Client: The target is carcinoembryonic antigen-related cell adhesion molecule 2, from Percomorphaceae.

Target sequence: MACPTGNLIEGKTSVKLACDANGLVSREWMKDGKPVAPGGRFSFHEGNRVLSISPVDRLDTGGFLCNVSNDISFETTNCSLKVFYGPDRPIIDQTPIGAELEDRVTLRCSADSLPKATYYWRFKHMLISGPVHFIHEMEERHLGKYTCTAQNSVTGLETSEVHKLHGT

Starting minibinder: NAGLSAAEIREDFRILAEILDLSPEQREQLEQRLNELLADDDGPFGALEMVVDDDGNPINVTVSRAQ

Predicted structure:
Amino acid sequence: MACPTGNLIEGKTSVKLACDANGLVSREWMKDGKPVAPGGRFSFHEGNRVLSISPVDRLDTGGFLCNVSNDISFETTNCSLKVFYGPDRPIIDQTPIGAELEDRVTLRCSADSLPKATYYWRFKHMLISGPVHFIHEMEERHLGKYTCTAQNSVTGLETSEVHKLHGT
Amino acid sequence: NAGLSAAEIREDFRILAEILDLSPEQREQLEQRLNELLADDDGPFGALEMVVDDDGNPINVTVSRAQ
Repeated sequence: MACPTGNLIEGKTSVKLACDANGLVSREWMKDGKPVAPGGRFSFHEGNRVLSISPVDRLDTGGFLCNVSNDISFETTNCSLKVFYGPDRPIIDQTPIGAELEDRVTLRCSADSLPKATYYWRFKHMLISGPVHFIHEMEERHLGKYTCTAQNSVTGLETSEVHKLHGT
Repeated sequence: NAGLSAAEIREDFRILAEILDLSPEQREQLEQRLNELLADDDGPFGALEMVVDDDGNPINVTVSRAQ
């Protein structure tokens, strides 16, 4: 079984899986217990010996099985794929939601990403590292636009989301 | 977008120190670090960054140049 090497990046990397066998055989490709059908990102070549994935998707993570059979025997081989992706658009959570002046306010940022994203916040010209930003005692000068940026160095992608901090 | 002066960076540090509730000792230590980064250079600077550890504790500051 010939399997891809290197980092698989969602939406960028295309791969070929090869199911090598001696003699005349039948081949069936399976993913997550289901036959892999031609179409979309999947194409088959050389009598099902080669499965082409163009491009990979996060759902391609896991085992692709090739079942090889003839009249006498049956064997299974596989490739285990790990597809890196993201970060998706960040989600920002404020605590408390209805913040009043003098409250301690927490802004938390998260984004679906593999590997996990690194984060920073921006308020005006100021940067604060990490996914969580605390405001010890909220004042009027702390109100306004906070931007969270999520970064994934493996995919090379960067995504951002804006949160407006209001007073009551 | 001409960037920030050293005075503007120091004001940003003062604001962040209040936001993050720095202890007097932390404020003095990080302000000393900031003074070293700024020296007698009046910029233009890009941004002040407060670097925090995994527990959210401020451990360092950095200053970038304006683009």

Consultant: All structures and outcomes here are computed predictions, and none is an experimental measurement.

Client: Does A47Q sacrifice predicted binding strength?

Consultant: Yes, against the starting design, our first reference. Ala47, in the binder's first strand, rests against target Leu127. With glutamine, no reliable binding pose emerges, so the longer, polar side chain may suit that hydrophobic spot poorly.

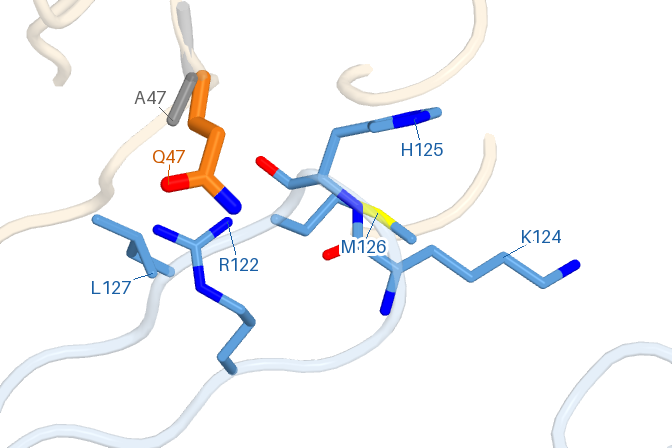
A47Q overlaid on the reference pose near target Met126 and Leu127, with the old side chain gray, the new one orange and target residues blue. These views use one predicted model apiece and draw its polar contacts as dashes; a bond that most other predictions lack is treated as absent in the text.

Client: Is V51K predicted to be a better binder than the reference?

Consultant: No, they're on par. Valine and lysine both merely graze target Ser129, so this strand position probably contributes little. We keep valine.

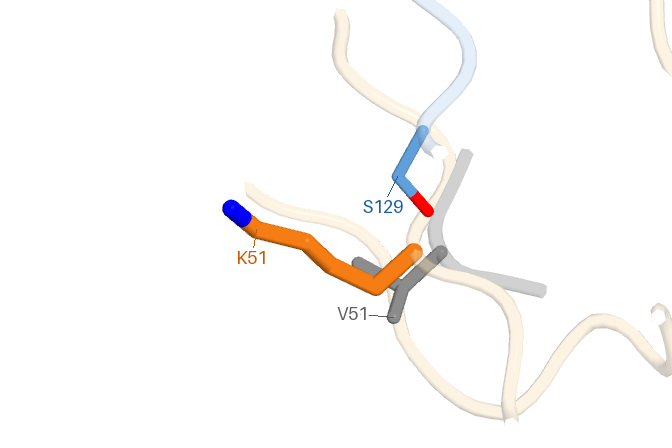
V51K beside target Ser129.

Client: Is I19T an upgrade or a downgrade?

Consultant: A large predicted upgrade. Ile19, in the binder's first helix, packs against target Ile135 and His142 and forms a backbone hydrogen bond with His136. Threonine keeps all that and adds a hydrogen bond to His142. It is branched like isoleucine but carries a hydroxyl, which seems to suit this partly polar site. This mutant becomes the reference.

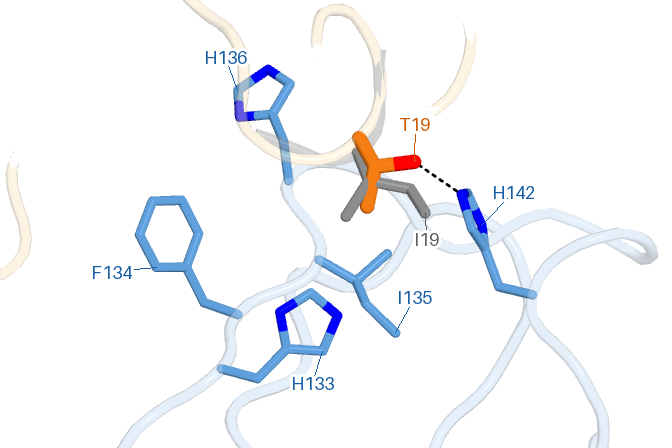
I19T with target Ile135, His136 and His142.

Client: Does E18D+D21G+V51K bind more tightly or more loosely in the predictions?

Consultant: More loosely. The binder's Glu18 forms a salt bridge with target Arg141, which the shorter aspartate only brushes. Glycine in the loop at 21 gives up most of the contact with target His136, and Lys51 stays marginal. Either loss could be responsible.

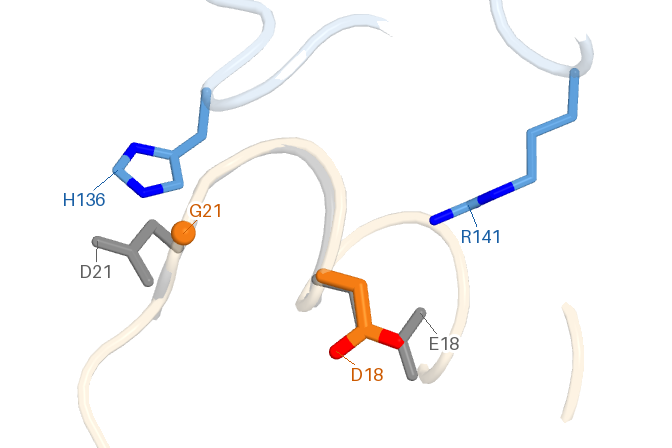
E18D and D21G near target His136 and Arg141.

Client: Does L4A+E18D+A47G cost binding strength?

Consultant: Yes, a great deal is predicted to be lost. The binder shifts pose, and its contacts from Leu4 to target His125, Glu18 to Arg141 and Ala47 to Leu127 all disappear. Ala4 only skims target His136. Trimming three side chains may leave too little to hold the original arrangement.

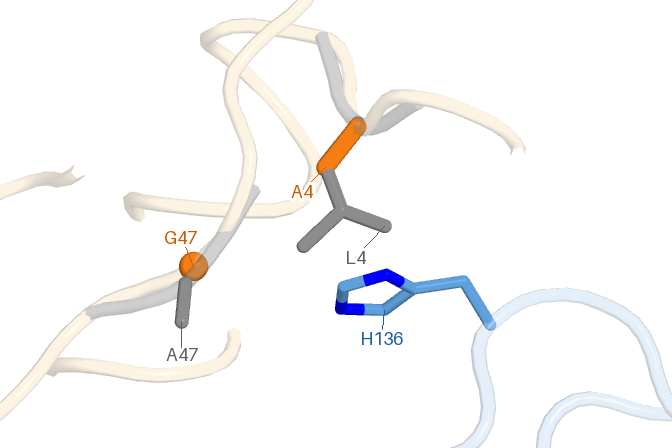
A47G and L4A near target His136, with the reference binder overlaid on the mutant's pose.

Client: Would E49F make a better binder?

Consultant: No, a poorer one in the model. Binder Glu49 lies against target Leu127, presumably through its carbon chain. Phenylalanine might seem a natural partner for leucine, but the pose changes and the ring finds no lasting contact.

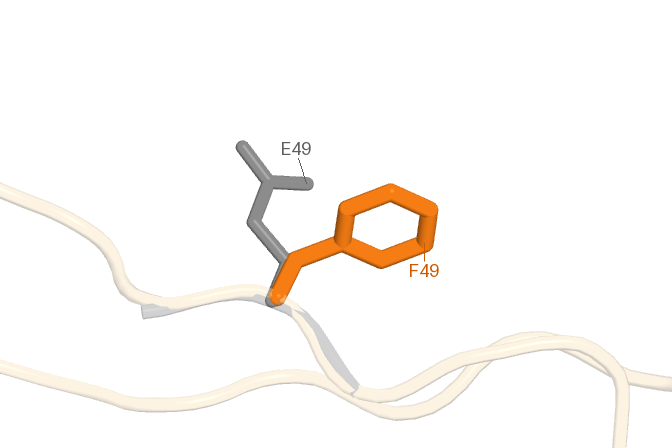
E49F, with the reference binder overlaid on the mutant's pose.

Client: Is L4N+E18H+T19I a step up or down?

Consultant: Neither; it's a predicted sideways move, in a different pose. The binder's Asn4 and His18 make no stable contact, and Ile19 leaves the His142 site for target Tyr120 and Gln151. The tie therefore says little about these residues in the original arrangement. The reference stays.

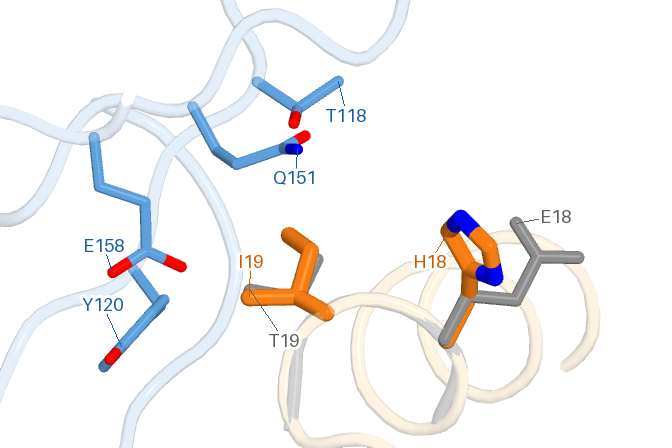
T19I and E18H near target Tyr120 and Gln151, with the reference binder overlaid on the mutant's pose.

Client: Is L16Y+L48Q+V52I expected to bind more tightly or more loosely?

Consultant: Far more loosely, with no credible pose. In the reference, binder Leu16 nestles against target Met126 and Ile128, while the backbones of Leu48 and Val52 hydrogen-bond to target Leu127 and Ser129. Tyrosine could crowd the hydrophobic patch, or glutamine could unsettle the strand, but the mutations' effects can't be separated.

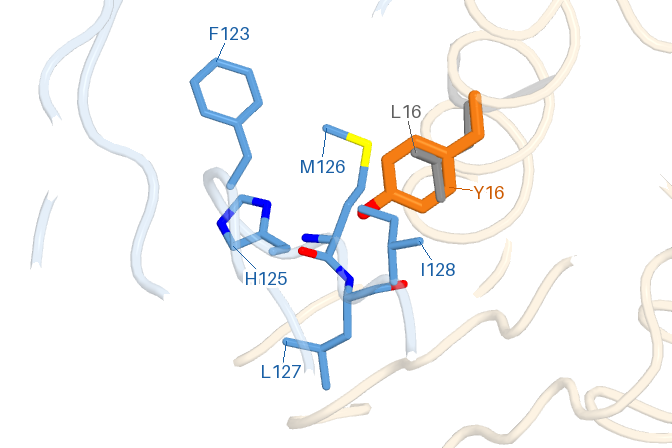
L16Y overlaid on the reference pose near target Met126 and Ile128.

Client: Does D21G alone sacrifice strength?

Consultant: Yes, the predicted loss is large. Binder Asp21 leans on target His136, which glycine hardly reaches, and glycine may also loosen the loop. The binder's Arg14 no longer sits near the like-charged target Arg141, but any relief falls short. The contacts don't explain why the earlier triple containing D21G suffers less.

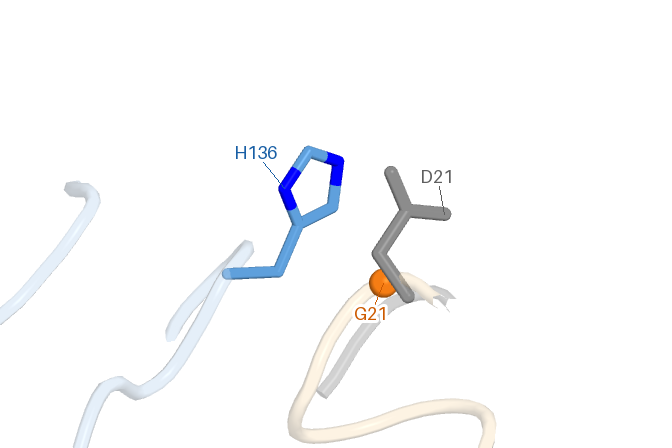
D21G beside target His136.

Client: Is I15F+E18D+V52L a better binder than the reference?

Consultant: Yes, it's predicted to be better. In the binder's helix, Ile15 touches only target Met126, whereas phenylalanine also reaches Phe123, Arg141 and His142. Asp18 keeps the salt bridge with Arg141 this time, and binder Arg14 is no longer near that positive charge. Leu52 retains the backbone bond to target Ser129 and adds packing against Ile128. Fuller packing plausibly helps, though no single mutation can take the credit. All three enter the new reference.

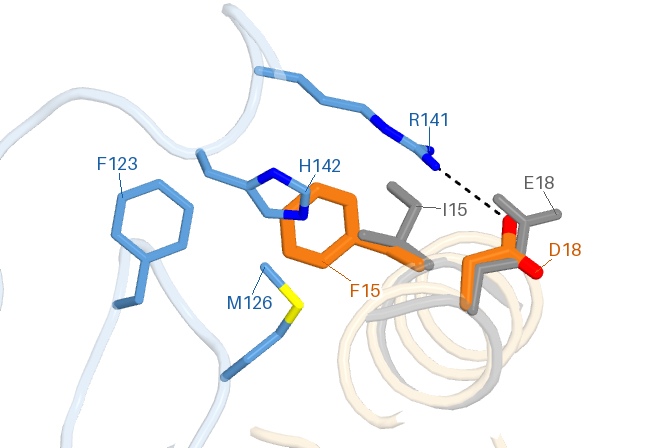
I15F and E18D with target Phe123, Met126, Arg141 and His142.

Client: Is T19N an upgrade or a downgrade?

Consultant: A steep predicted downgrade. Asparagine preserves the hydrogen bonds to target His136 and His142 but loses threonine's packing against Ile135 and His142. Hydrogen bonding alone appears insufficient here.

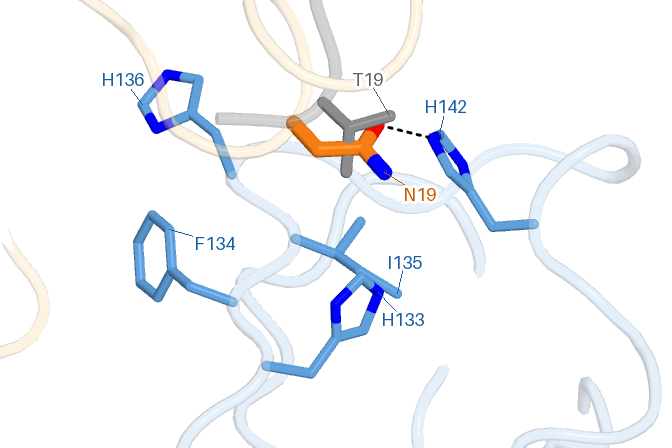
T19N with target Ile135, His136 and His142.

Client: Does T19L bind more tightly or more loosely?

Consultant: More loosely, the model says. Leucine keeps the packing and backbone bond and also reaches target His133, while binder Leu20 gains contact with target Ile128. But the hydrogen bond to His142 is gone. Together, isoleucine, asparagine and leucine suggest that threonine succeeds by supplying both packing and that bond.

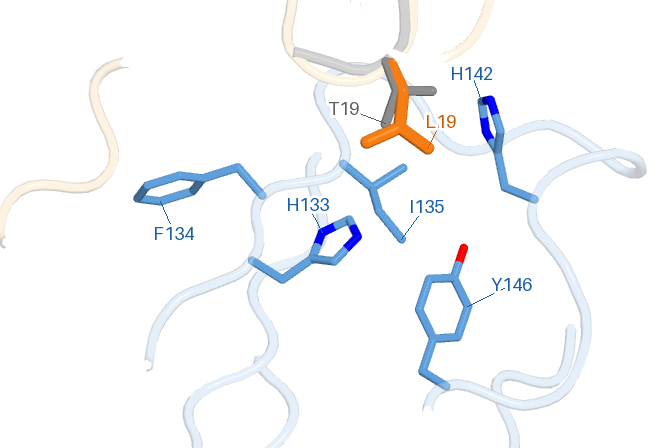
T19L with target His133, Ile135 and His142.

Client: Does N1S+G3R+S64E give up any strength?

Consultant: Yes, predicted binding weakens. None of the original residues, in the binder's opening loop and second strand, has a persistent target contact. The mutant adopts another pose, with Ser1 against target Phe134 and Arg3 and Glu64 unengaged. The contacts offer no clear cause.

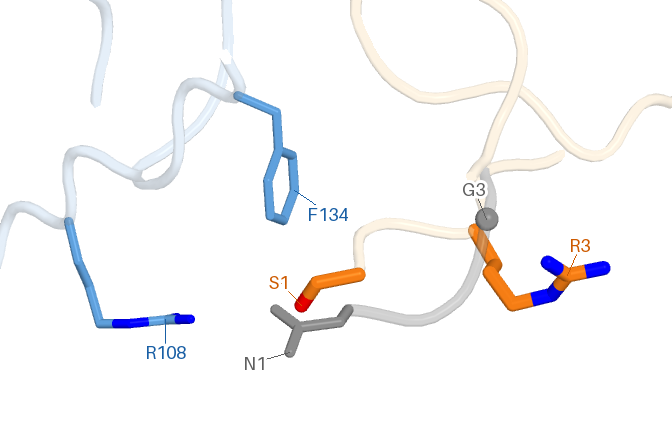
N1S and G3R near target Arg108 and Phe134, with the reference binder overlaid on the mutant's pose.

Client: Does L4P make a better binder?

Consultant: No, the two are predicted to be about equal. Proline loses the contact that binder Leu4 makes with target His125, so that contact looks dispensable. The reference keeps leucine.

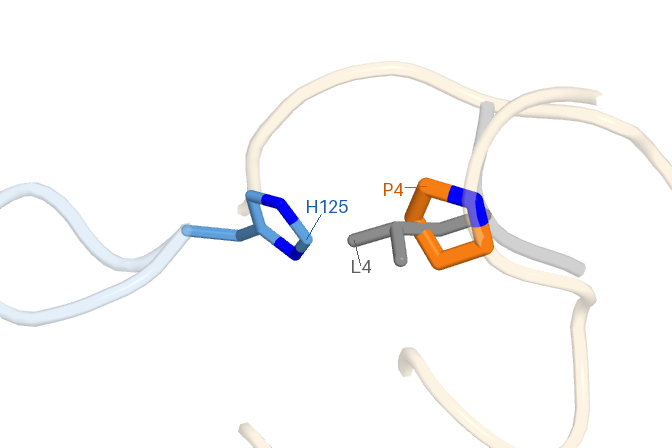
L4P near target His125.

Client: Is L4F+L20F+L48G a gain or a loss?

Consultant: A heavy predicted loss, with no convincing pose. In the reference, binder Leu4 touches target His125, Leu20 meets Phe134, and Leu48 bonds through its backbone to Leu127. The rings may be too bulky, or glycine may make the strand too flexible; the cause isn't isolated.

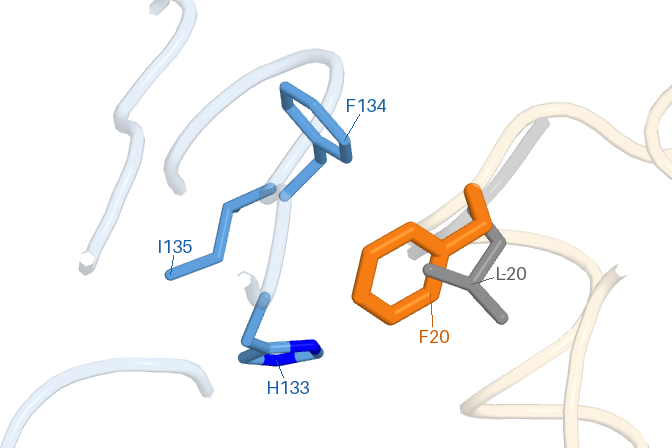
L20F overlaid on the reference pose near target His133, Phe134 and Ile135.

Client: Would L48F bind more tightly or more loosely?

Consultant: It's expected to bind more loosely. The backbone bond to target Leu127 survives, but the binder's neighboring Ala47 loses its contact with that residue. The ring adds no target contact and may nudge the strand out of place.

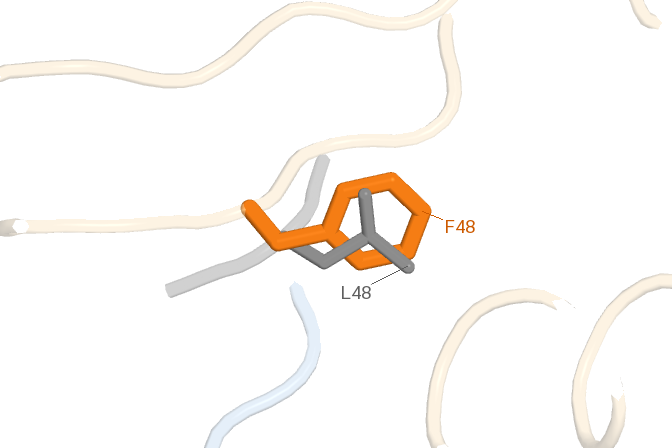
Close-up of L48F in the binder.

Client: Does M50K sacrifice strength?

Consultant: Yes, severely in the prediction, and no dependable pose remains. Binder Met50 pairs through its backbone with target Leu127 and Ser129. Lysine has the same backbone groups, so those bonds don't explain the result. Perhaps its charge disrupts hydrophobic packing that holds the strand in position.

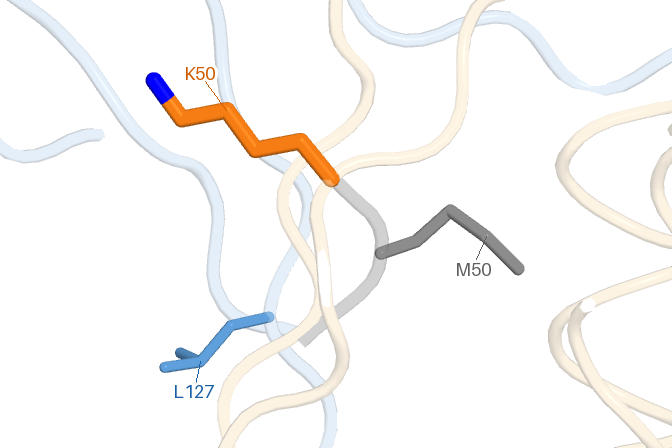
M50K overlaid on the reference pose near target Leu127.

Client: Which design comes out best overall?

Consultant: The one carrying I15F+E18D+I19T+V52L. It is predicted to bind far better than the starting design, with a confidently modelled interface.

Its sequence: NAGLSAAEIREDFRFLADTLDLSPEQREQLEQRLNELLADDDGPFGALEMVLDDDGNPINVTVSRAQ

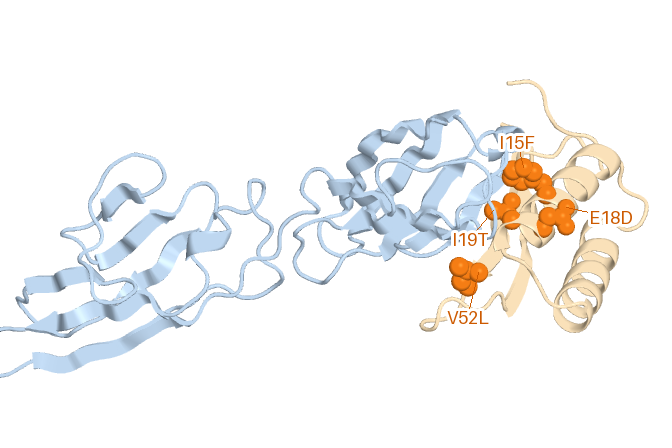
The final complex, with the target pale blue, the binder pale orange and side chains that differ from the start as orange spheres.

Client: What does this target want from a binder?

Consultant: The predictions favor a strand and a helix working together. The strand pairs with target Leu127 and Ser129 through the backbones of binder residues 48, 50 and 52. It does best with a small alanine at 47, leucine at 48, glutamate at 49 and methionine at 50, while leucine at 52 adds contact with target Ile128.

In the best design's helix, an aromatic ring at 15 spans target Phe123, Met126, Arg141 and His142. Leu16 covers target Met126 and Ile128, Leu20 meets Phe134, and an acidic residue at 18 pairs with Arg141. The clearest preference is threonine at 19, which both packs against target Ile135 and hydrogen-bonds to His142. Just beyond it, Asp21 supports the contact with target His136.

Binder positions 4 and 51 appear more tolerant. The predictions argue against glutamine at 47, phenylalanine at 48 or 49, lysine at 50, glycine at 21, and a side chain at 19 that offers only packing or only hydrogen bonding.